The target is a DUF167 domain-containing protein from the Patescibacteria group, possibly a single domain of it.

Target sequence: MDVRVHVKAGARREIFRKVREDLFEISVREEAERNEANARVIELLAAYAGVPQKSVRIITGARSPKKRLRIVQ

Starting nanobody, numbered sequentially along the chain: EVQLVESGGGLVQAGESLRLSCAASGSISSNDGWGWYRQPPGKQREGVAAILSKDVLWYAESVKGRFAISKANAKNTVYLQMNSLRPEDTAVYYCKVVKGDDLYWGQGTQVTVSS

All structures and outcomes here were computed, not measured, with each change judged by how a model rated the predicted interface.

## Trial 1: Leu52 and Trp58

Two swaps in the binder's CDR2, Leu52 to Met and Trp58 to Tyr, made it more likely to bind than the starting design, by the model. Met52 kept leucine's contacts with the target's Phe16, Ala47 and Tyr48 and added Leu44, perhaps because its flexible chain reached further into this hydrophobic patch. Tyr58 lay against target Tyr48 as the tryptophan had, and binder Val98 gained a contact with Ala47. Neither swap could be credited alone, and both went into the new parent.

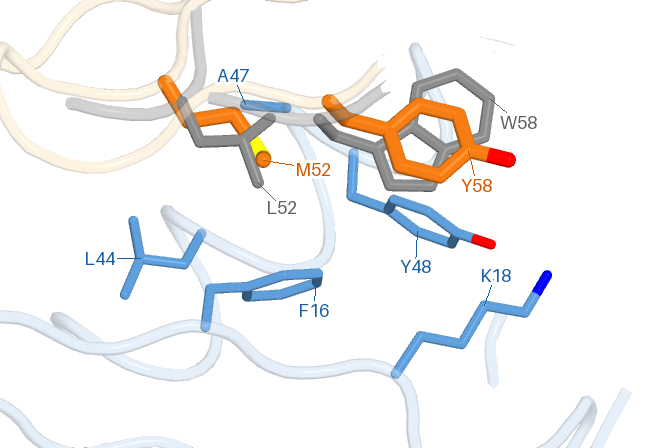
Leu52 to Met and Trp58 to Tyr near target Phe16, Leu44, Ala47 and Tyr48, with old side chains gray, new ones orange and target residues blue. These views use one predicted model apiece and draw its polar contacts as dashes; a bond that most other predictions lack is treated as absent in the text.

## Trial 2: Lys96

Swapping CDR3's Lys96 to Gln raised the modelled likelihood of binding. Both side chains touched the target's Gly50 and hydrogen-bonded to its backbone, and binder Leu103 now reached Gly50 too. A neutral amide can make that bond without the cost of partly burying a charge, which may explain the gain. Gln96 was carried forward.

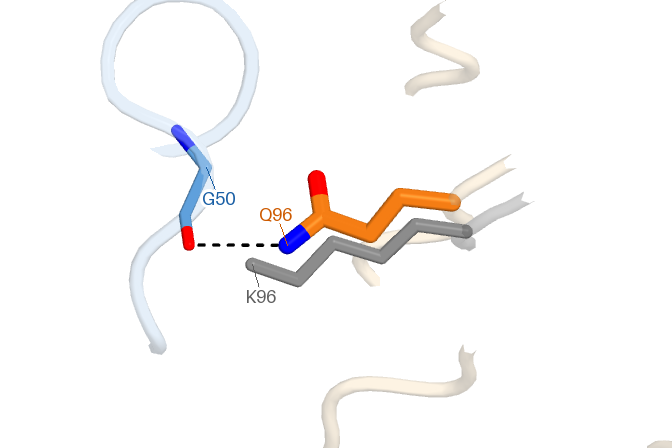
Lys96 to Gln beside target Gly50.

## Trial 3: Met52, Val56 and Asp101

With Met52 to Trp, Val56 to Tyr and Asp101 to Glu, the model found the binder far less likely to bind than the parent. It could no longer place the nanobody reliably. In the parent, Met52 had sat in the hydrophobic patch, Val56 against target Glu14 and Phe16, and Asp101 along the backbone of target Gln53 and Lys54. All three replacements were larger, so crowding was plausible, though no single cause could be identified. The parent stayed.

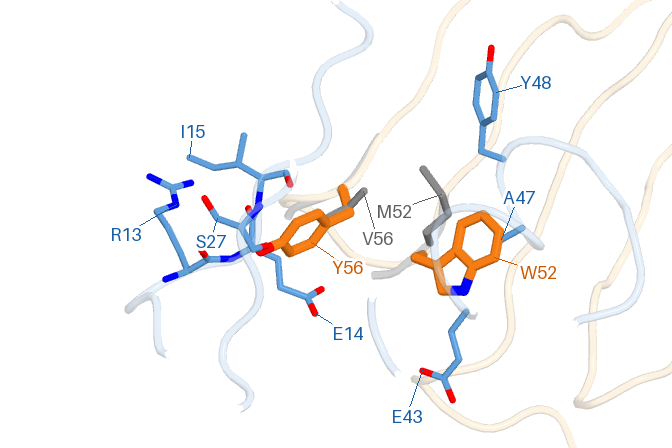
Met52 to Trp and Val56 to Tyr, laid onto the parent's pose, near target Glu14, Glu43, Ala47 and Tyr48.

## Trial 4: Val56 and Tyr58

Val56 to Pro and Tyr58 to Phe together gave a design the model considered more likely to bind. Pro56 gave up valine's hold on target Glu14 and Phe16, while Phe58 stayed against Tyr48 but lost tyrosine's contact with Lys18. Between them, binder Leu57 gained contacts with Phe16 and Ala47, and Met52 traded Phe16 for Glu43. The salt bridge from binder Asp55 to target Arg29 disappeared, as did Val98's contact with Ala47.

Proline restricts the backbone and may have reshaped CDR2 to bring Leu57 onto the hydrophobic patch, although its effect was not isolated. This design became the parent.

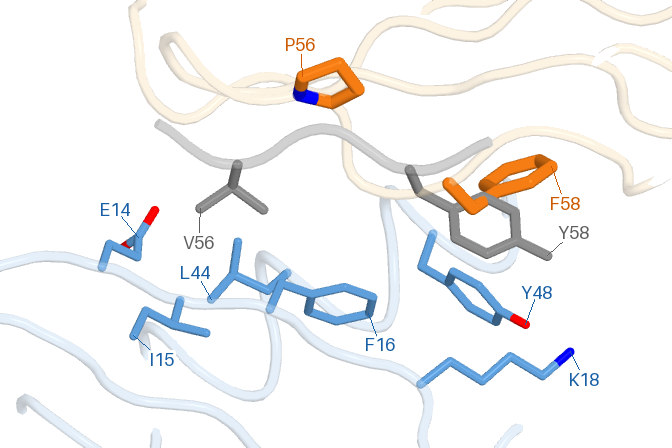
Val56 to Pro and Tyr58 to Phe near target Glu14, Phe16, Lys18 and Tyr48.

## Trial 5: Asn31

The model rated binding more likely after CDR1's Asn31 was swapped to Gly. Asparagine had hydrogen-bonded to target Arg40 and rested against Glu43. Glycine instead made a backbone hydrogen bond to target Gln53, while the backbone of binder Ser30 took up Arg40. Extra flexibility may have let the loop settle into these bonds. Gly31 was kept.

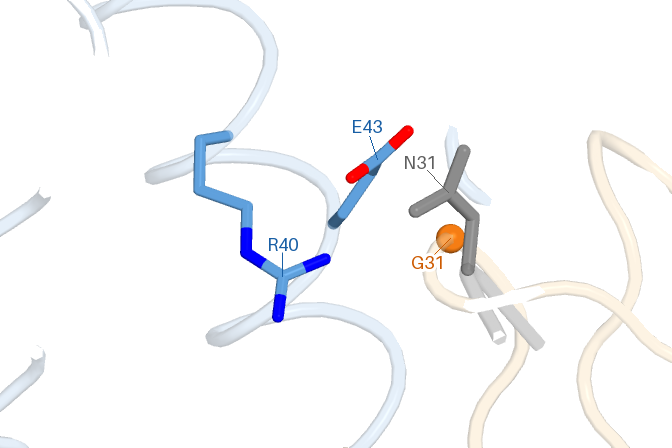
Asn31 to Gly near target Arg40 and Glu43.

## Trial 6: Gly33 and Asp55

Gly33 to Ala in CDR1 and Asp55 to Gly in CDR2 left the design much less likely to bind, by the model. The new methyl group pressed on target Ala47, which glycine had only grazed, and position 55 lost its faint contact with Glu14. Two hydrogen bonds also went, from binder Ser30 to Arg40 and from binder Ser53 to Glu14. Either added bulk or a looser CDR2 could have displaced the loops. Both swaps were dropped.

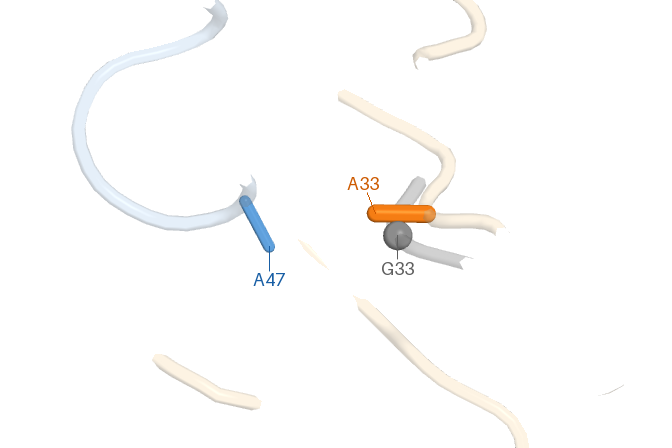
Gly33 to Ala beside target Ala47.

## Trial 7: Leu57 and Leu103

Predicted binding became far less likely with Leu57 to Ile in CDR2 and Leu103 to Thr in CDR3. Leu57 had covered the target's Phe16, Ala47 and Tyr48, and Leu103 its Val51 and Pro52, but the variant had no dependable placement. Both replacements branch next to the backbone and may have fitted these nonpolar surfaces poorly. The parent was unchanged.

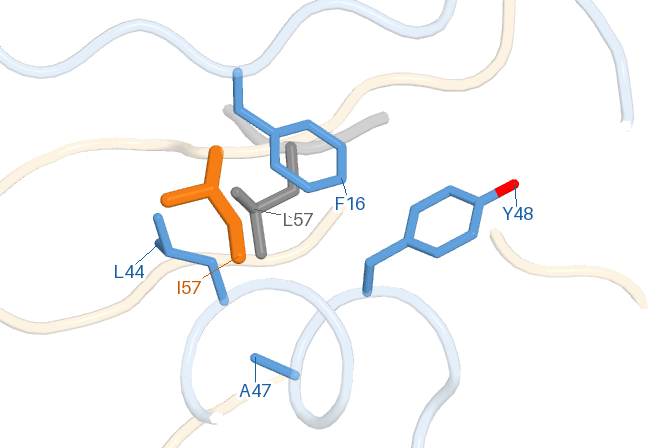
Leu57 to Ile near target Phe16, Leu44, Ala47 and Tyr48.

## Trial 8: Phe58

On its own, Phe58 to Ile made the nanobody much less likely to bind in the model. Isoleucine still touched target Tyr48, so the contacts did not explain the drop. A flat ring may meet that tyrosine better than a branched aliphatic chain does. Phe58 remained.

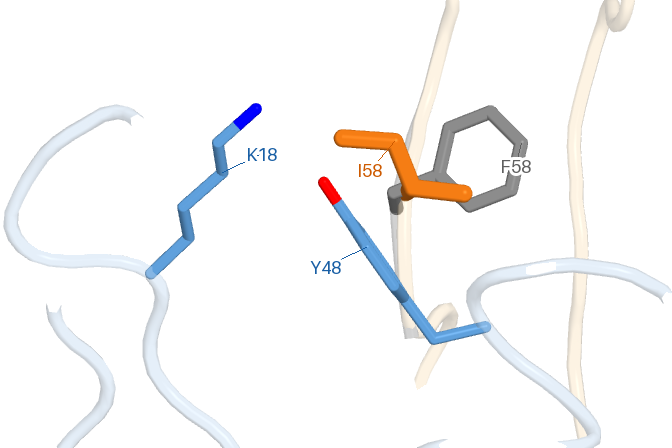
Phe58 to Ile near target Lys18 and Tyr48.

## Trial 9: Gly33 and Ser53

Pairing Gly33 to Ala with Ser53 to Arg sharply lowered the computed likelihood of binding. Binder Ser53 had hydrogen-bonded to target Glu14, whereas arginine put a positive charge close to target Arg40, where repulsion would be expected. As in trial 6, Ala33 met Ala47 and binder Ser30 lost its bond to Arg40. The repetition cast suspicion on Ala33 without isolating it, and neither swap was kept.

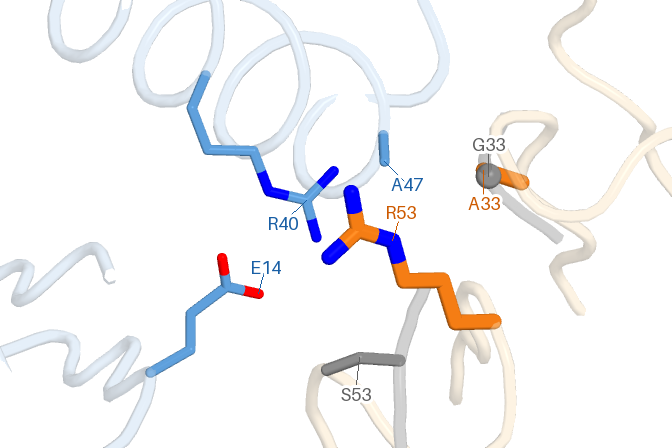
Ser53 to Arg and Gly33 to Ala near target Glu14, Arg40 and Ala47.

## Trial 10: Ser30, Ser53 and Val98

A variant carrying Ser30 to Phe, Ser53 to Leu and Val98 to Thr was far less likely to bind, according to the model. The serines' hydrogen bonds to target Arg40 and Glu14 were gone, with Phe30 finding no lasting partner and Leu53 only brushing those charged residues. Val98 had sat against target Ala46 and Gly50, a surface the more polar threonine only skimmed. Contacts weakened in all three loops, so the loss could have come from any of them. The parent stood.

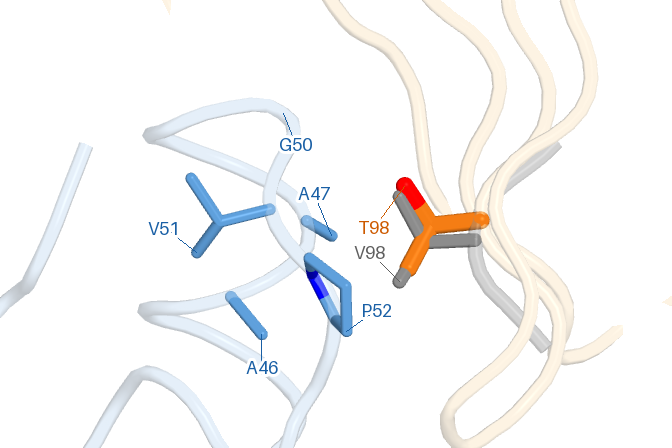
Val98 to Thr near target Ala46, Ala47, Gly50 and Val51.

## Trial 11: Phe58

Swapping Phe58 to Trp restored the starting residue and left the binder much less likely to bind, by the model. Tryptophan kept the contact with target Tyr48 and added a hydrogen bond to its backbone, while binder Ser53 switched from Glu14 to Arg40. These contacts offered no clear reason for the loss, though the larger ring may have shifted CDR2. The parent retained Phe58.

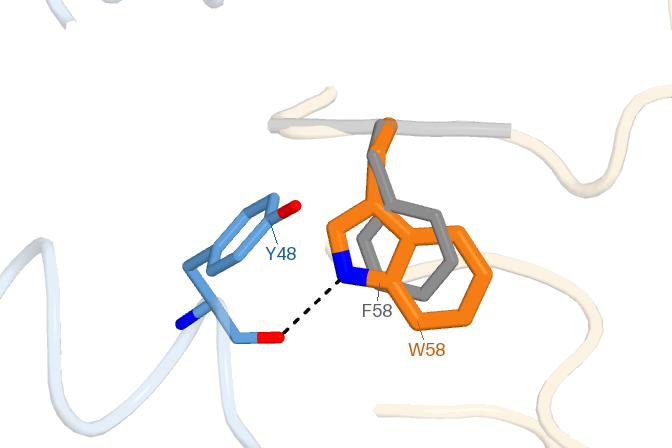
Phe58 to Trp beside target Tyr48.

## Trial 12: Ser30, Gln96 and Asp101

The model judged binding far less likely after Ser30 to Ile, Gln96 to Asp and Asp101 to Tyr. It produced no trustworthy arrangement of the complex. The original residues had made hydrogen bonds to target Arg40, Gly50 and Lys54, respectively. Aspartate is shorter than glutamine and cannot normally donate a hydrogen bond, while tyrosine would bring a bulky, uncharged ring next to Lys54. Either might have contributed, and all three swaps were discarded.

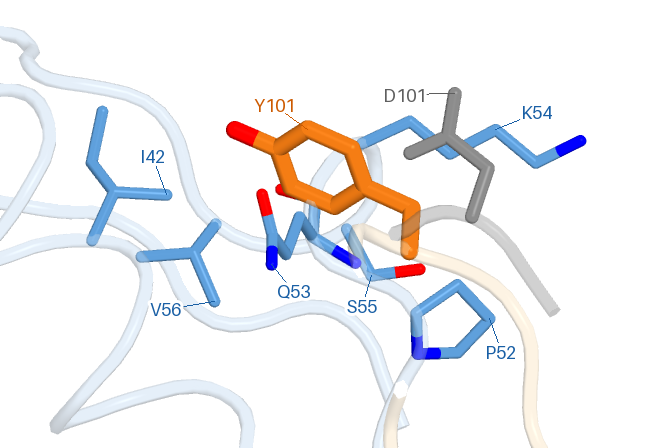
Asp101 to Tyr, laid onto the parent's pose, near target Pro52, Gln53 and Lys54.

## Trial 13: Ser30, Phe58 and Leu103

Ser30 to Pro, Phe58 to Leu and Leu103 to Phe together brought a large fall in the modelled likelihood of binding. The variant's position was too uncertain to read contacts from. Proline constrained a backbone that had bonded to target Arg40, leucine removed the ring facing Tyr48, and phenylalanine added bulk at Val51 and Pro52. This trial could not separate the effects, and the parent stayed.

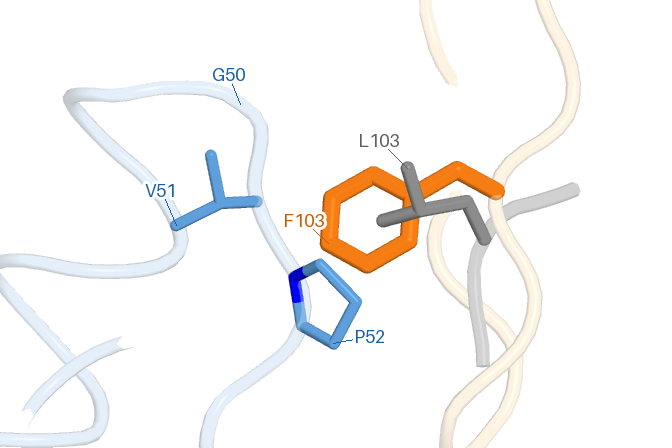
Leu103 to Phe near target Gly50, Val51 and Pro52.

## Trial 14: Leu103

Leu103 to Phe, this time alone, made the design far less likely to bind in the model's view. Leucine's fit against target Val51 and Pro52 gave way to an unresolved binding position. The swap was thus enough to account for the previous result, and suggested that this loop of the target accommodates leucine better than a rigid ring. Leu103 remained.

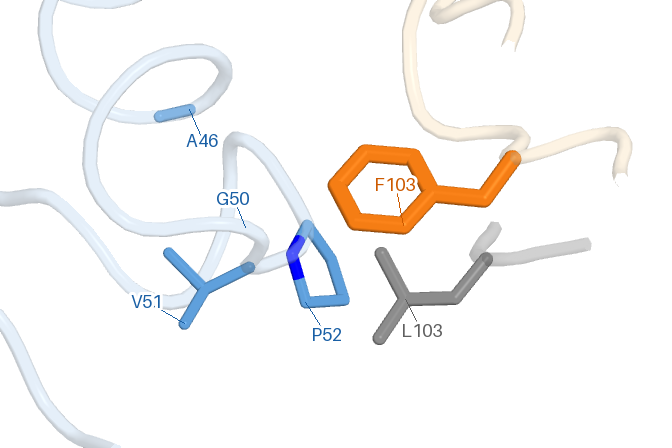
Leu103 to Phe near target Ala46, Gly50, Val51 and Pro52.

## Trial 15: Ala50 and Gly100

With Ala50 to Tyr in CDR2 and Gly100 to Ala in CDR3, binding was predicted to be much less likely. No reliable complex emerged. Binder Ala50 had lightly touched target Ala47, perhaps leaving too little room for a ring. Gly100 had bonded backbone to backbone with target Gln53, possibly in a conformation that alanine resists. Neither swap was tested alone or carried forward.

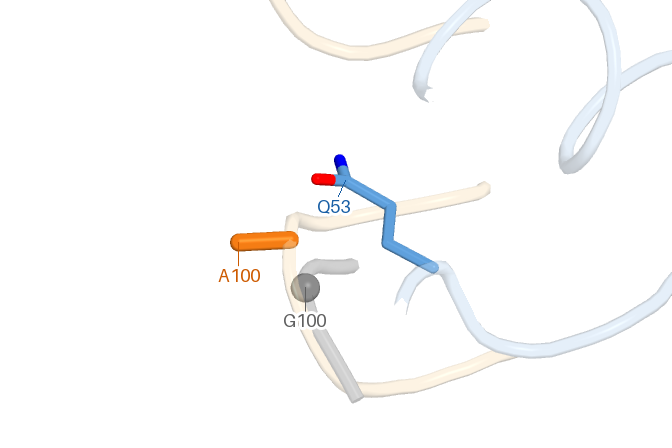
Gly100 to Ala beside target Gln53.

## Trial 16: Leu57

The single swap Leu57 to Thr left the nanobody far less likely to bind, by the model. Where leucine had spanned target Phe16, Ala47 and Tyr48, the variant could not be docked with any certainty. Threonine is shorter and polar, and probably could not fill the patch. The isoleucine of trial 7 hinted that shape mattered too, though it came with another swap. Leu57 stayed.

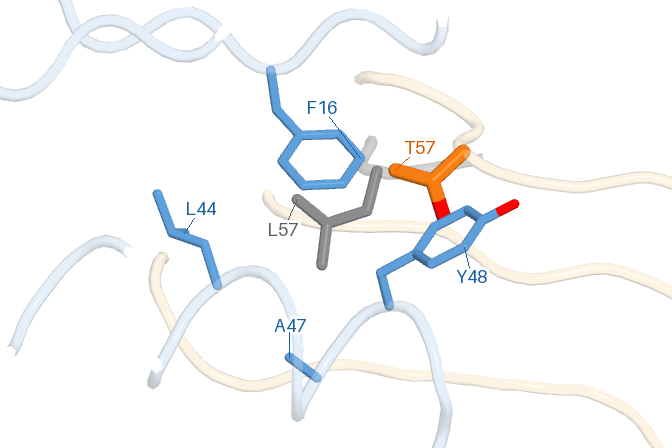
Leu57 to Thr near target Phe16, Leu44, Ala47 and Tyr48.

## Trial 17: Gly31, Met52 and Asp55

Gly31 to Ser, Met52 to Ile and Asp55 to Ile yielded a design more likely to bind than the parent, as modelled. Ser31 replaced glycine's bond to target Gln53 with one to Glu43. Ile52 kept methionine's contacts with Glu43 and Leu44 and exchanged Arg40 for Ala47. Ile55 rested against Glu14, which aspartate had hardly reached, and binder Ser53 moved its hydrogen bond from Glu14 to Arg40.

Removing a negative charge near Glu14 and fitting more closely against the target's helix may both have helped, but the credit could not be divided. All three swaps were kept.

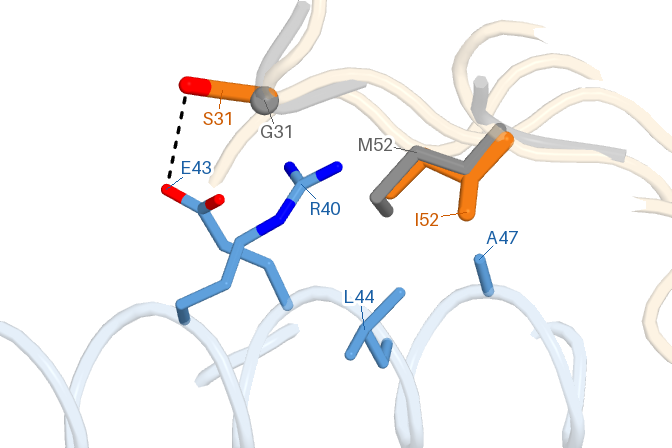
Met52 to Ile and Gly31 to Ser near target Arg40, Glu43, Leu44 and Ala47.

## The resulting design

Trial 17 gave the best design overall. By the model it was far more likely to bind than the starting nanobody, and its interface was predicted with confidence.

Final sequence: EVQLVESGGGLVQAGESLRLSCAASGSISSSDGWGWYRQPPGKQREGVAAIISKIPLFYAESVKGRFAISKANAKNTVYLQMNSLRPEDTAVYYCQVVKGDDLYWGQGTQVTVSS

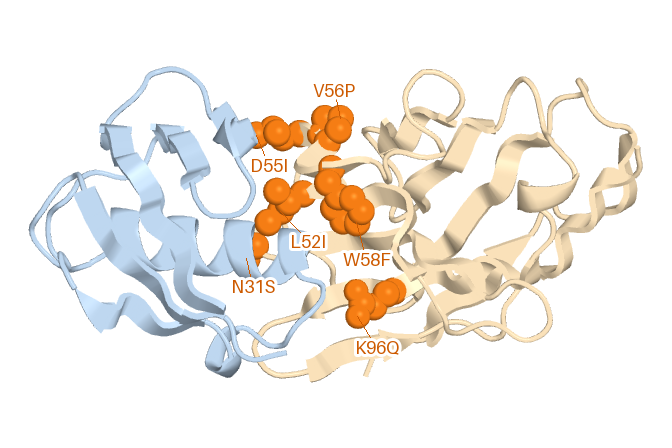
The whole final complex, with the target pale blue, the binder pale orange and the side chains that differ from the start as orange spheres.

## What the target wants

The predictions favored hydrophobic CDR2 side chains over the target's Phe16, Leu44, Ala47 and Tyr48. Single swaps supported leucine over threonine at binder position 57, and phenylalanine over isoleucine or tryptophan at 58. Methionine and then isoleucine at 52, proline at 56 and isoleucine at 55 accompanied predicted gains, but only in combinations.

Along the target's Gly50 to Lys54, the model preferred neutral Gln96 to lysine and Leu103 to phenylalanine. Binder Val98 covered Gly50, while Gly100 and Asp101 hydrogen-bonded to the target's backbone. At target Arg40 and Glu43, the favored design used small polar residues, the binder's Ser30, Ser31 and Ser53.

Changes to avoid, on the weaker evidence of combined swaps, included positive charge near target Arg40, added bulk at binder positions 33, 50, 100 and 101, and a large ring at 52. An extra contact did not by itself make predicted binding more likely.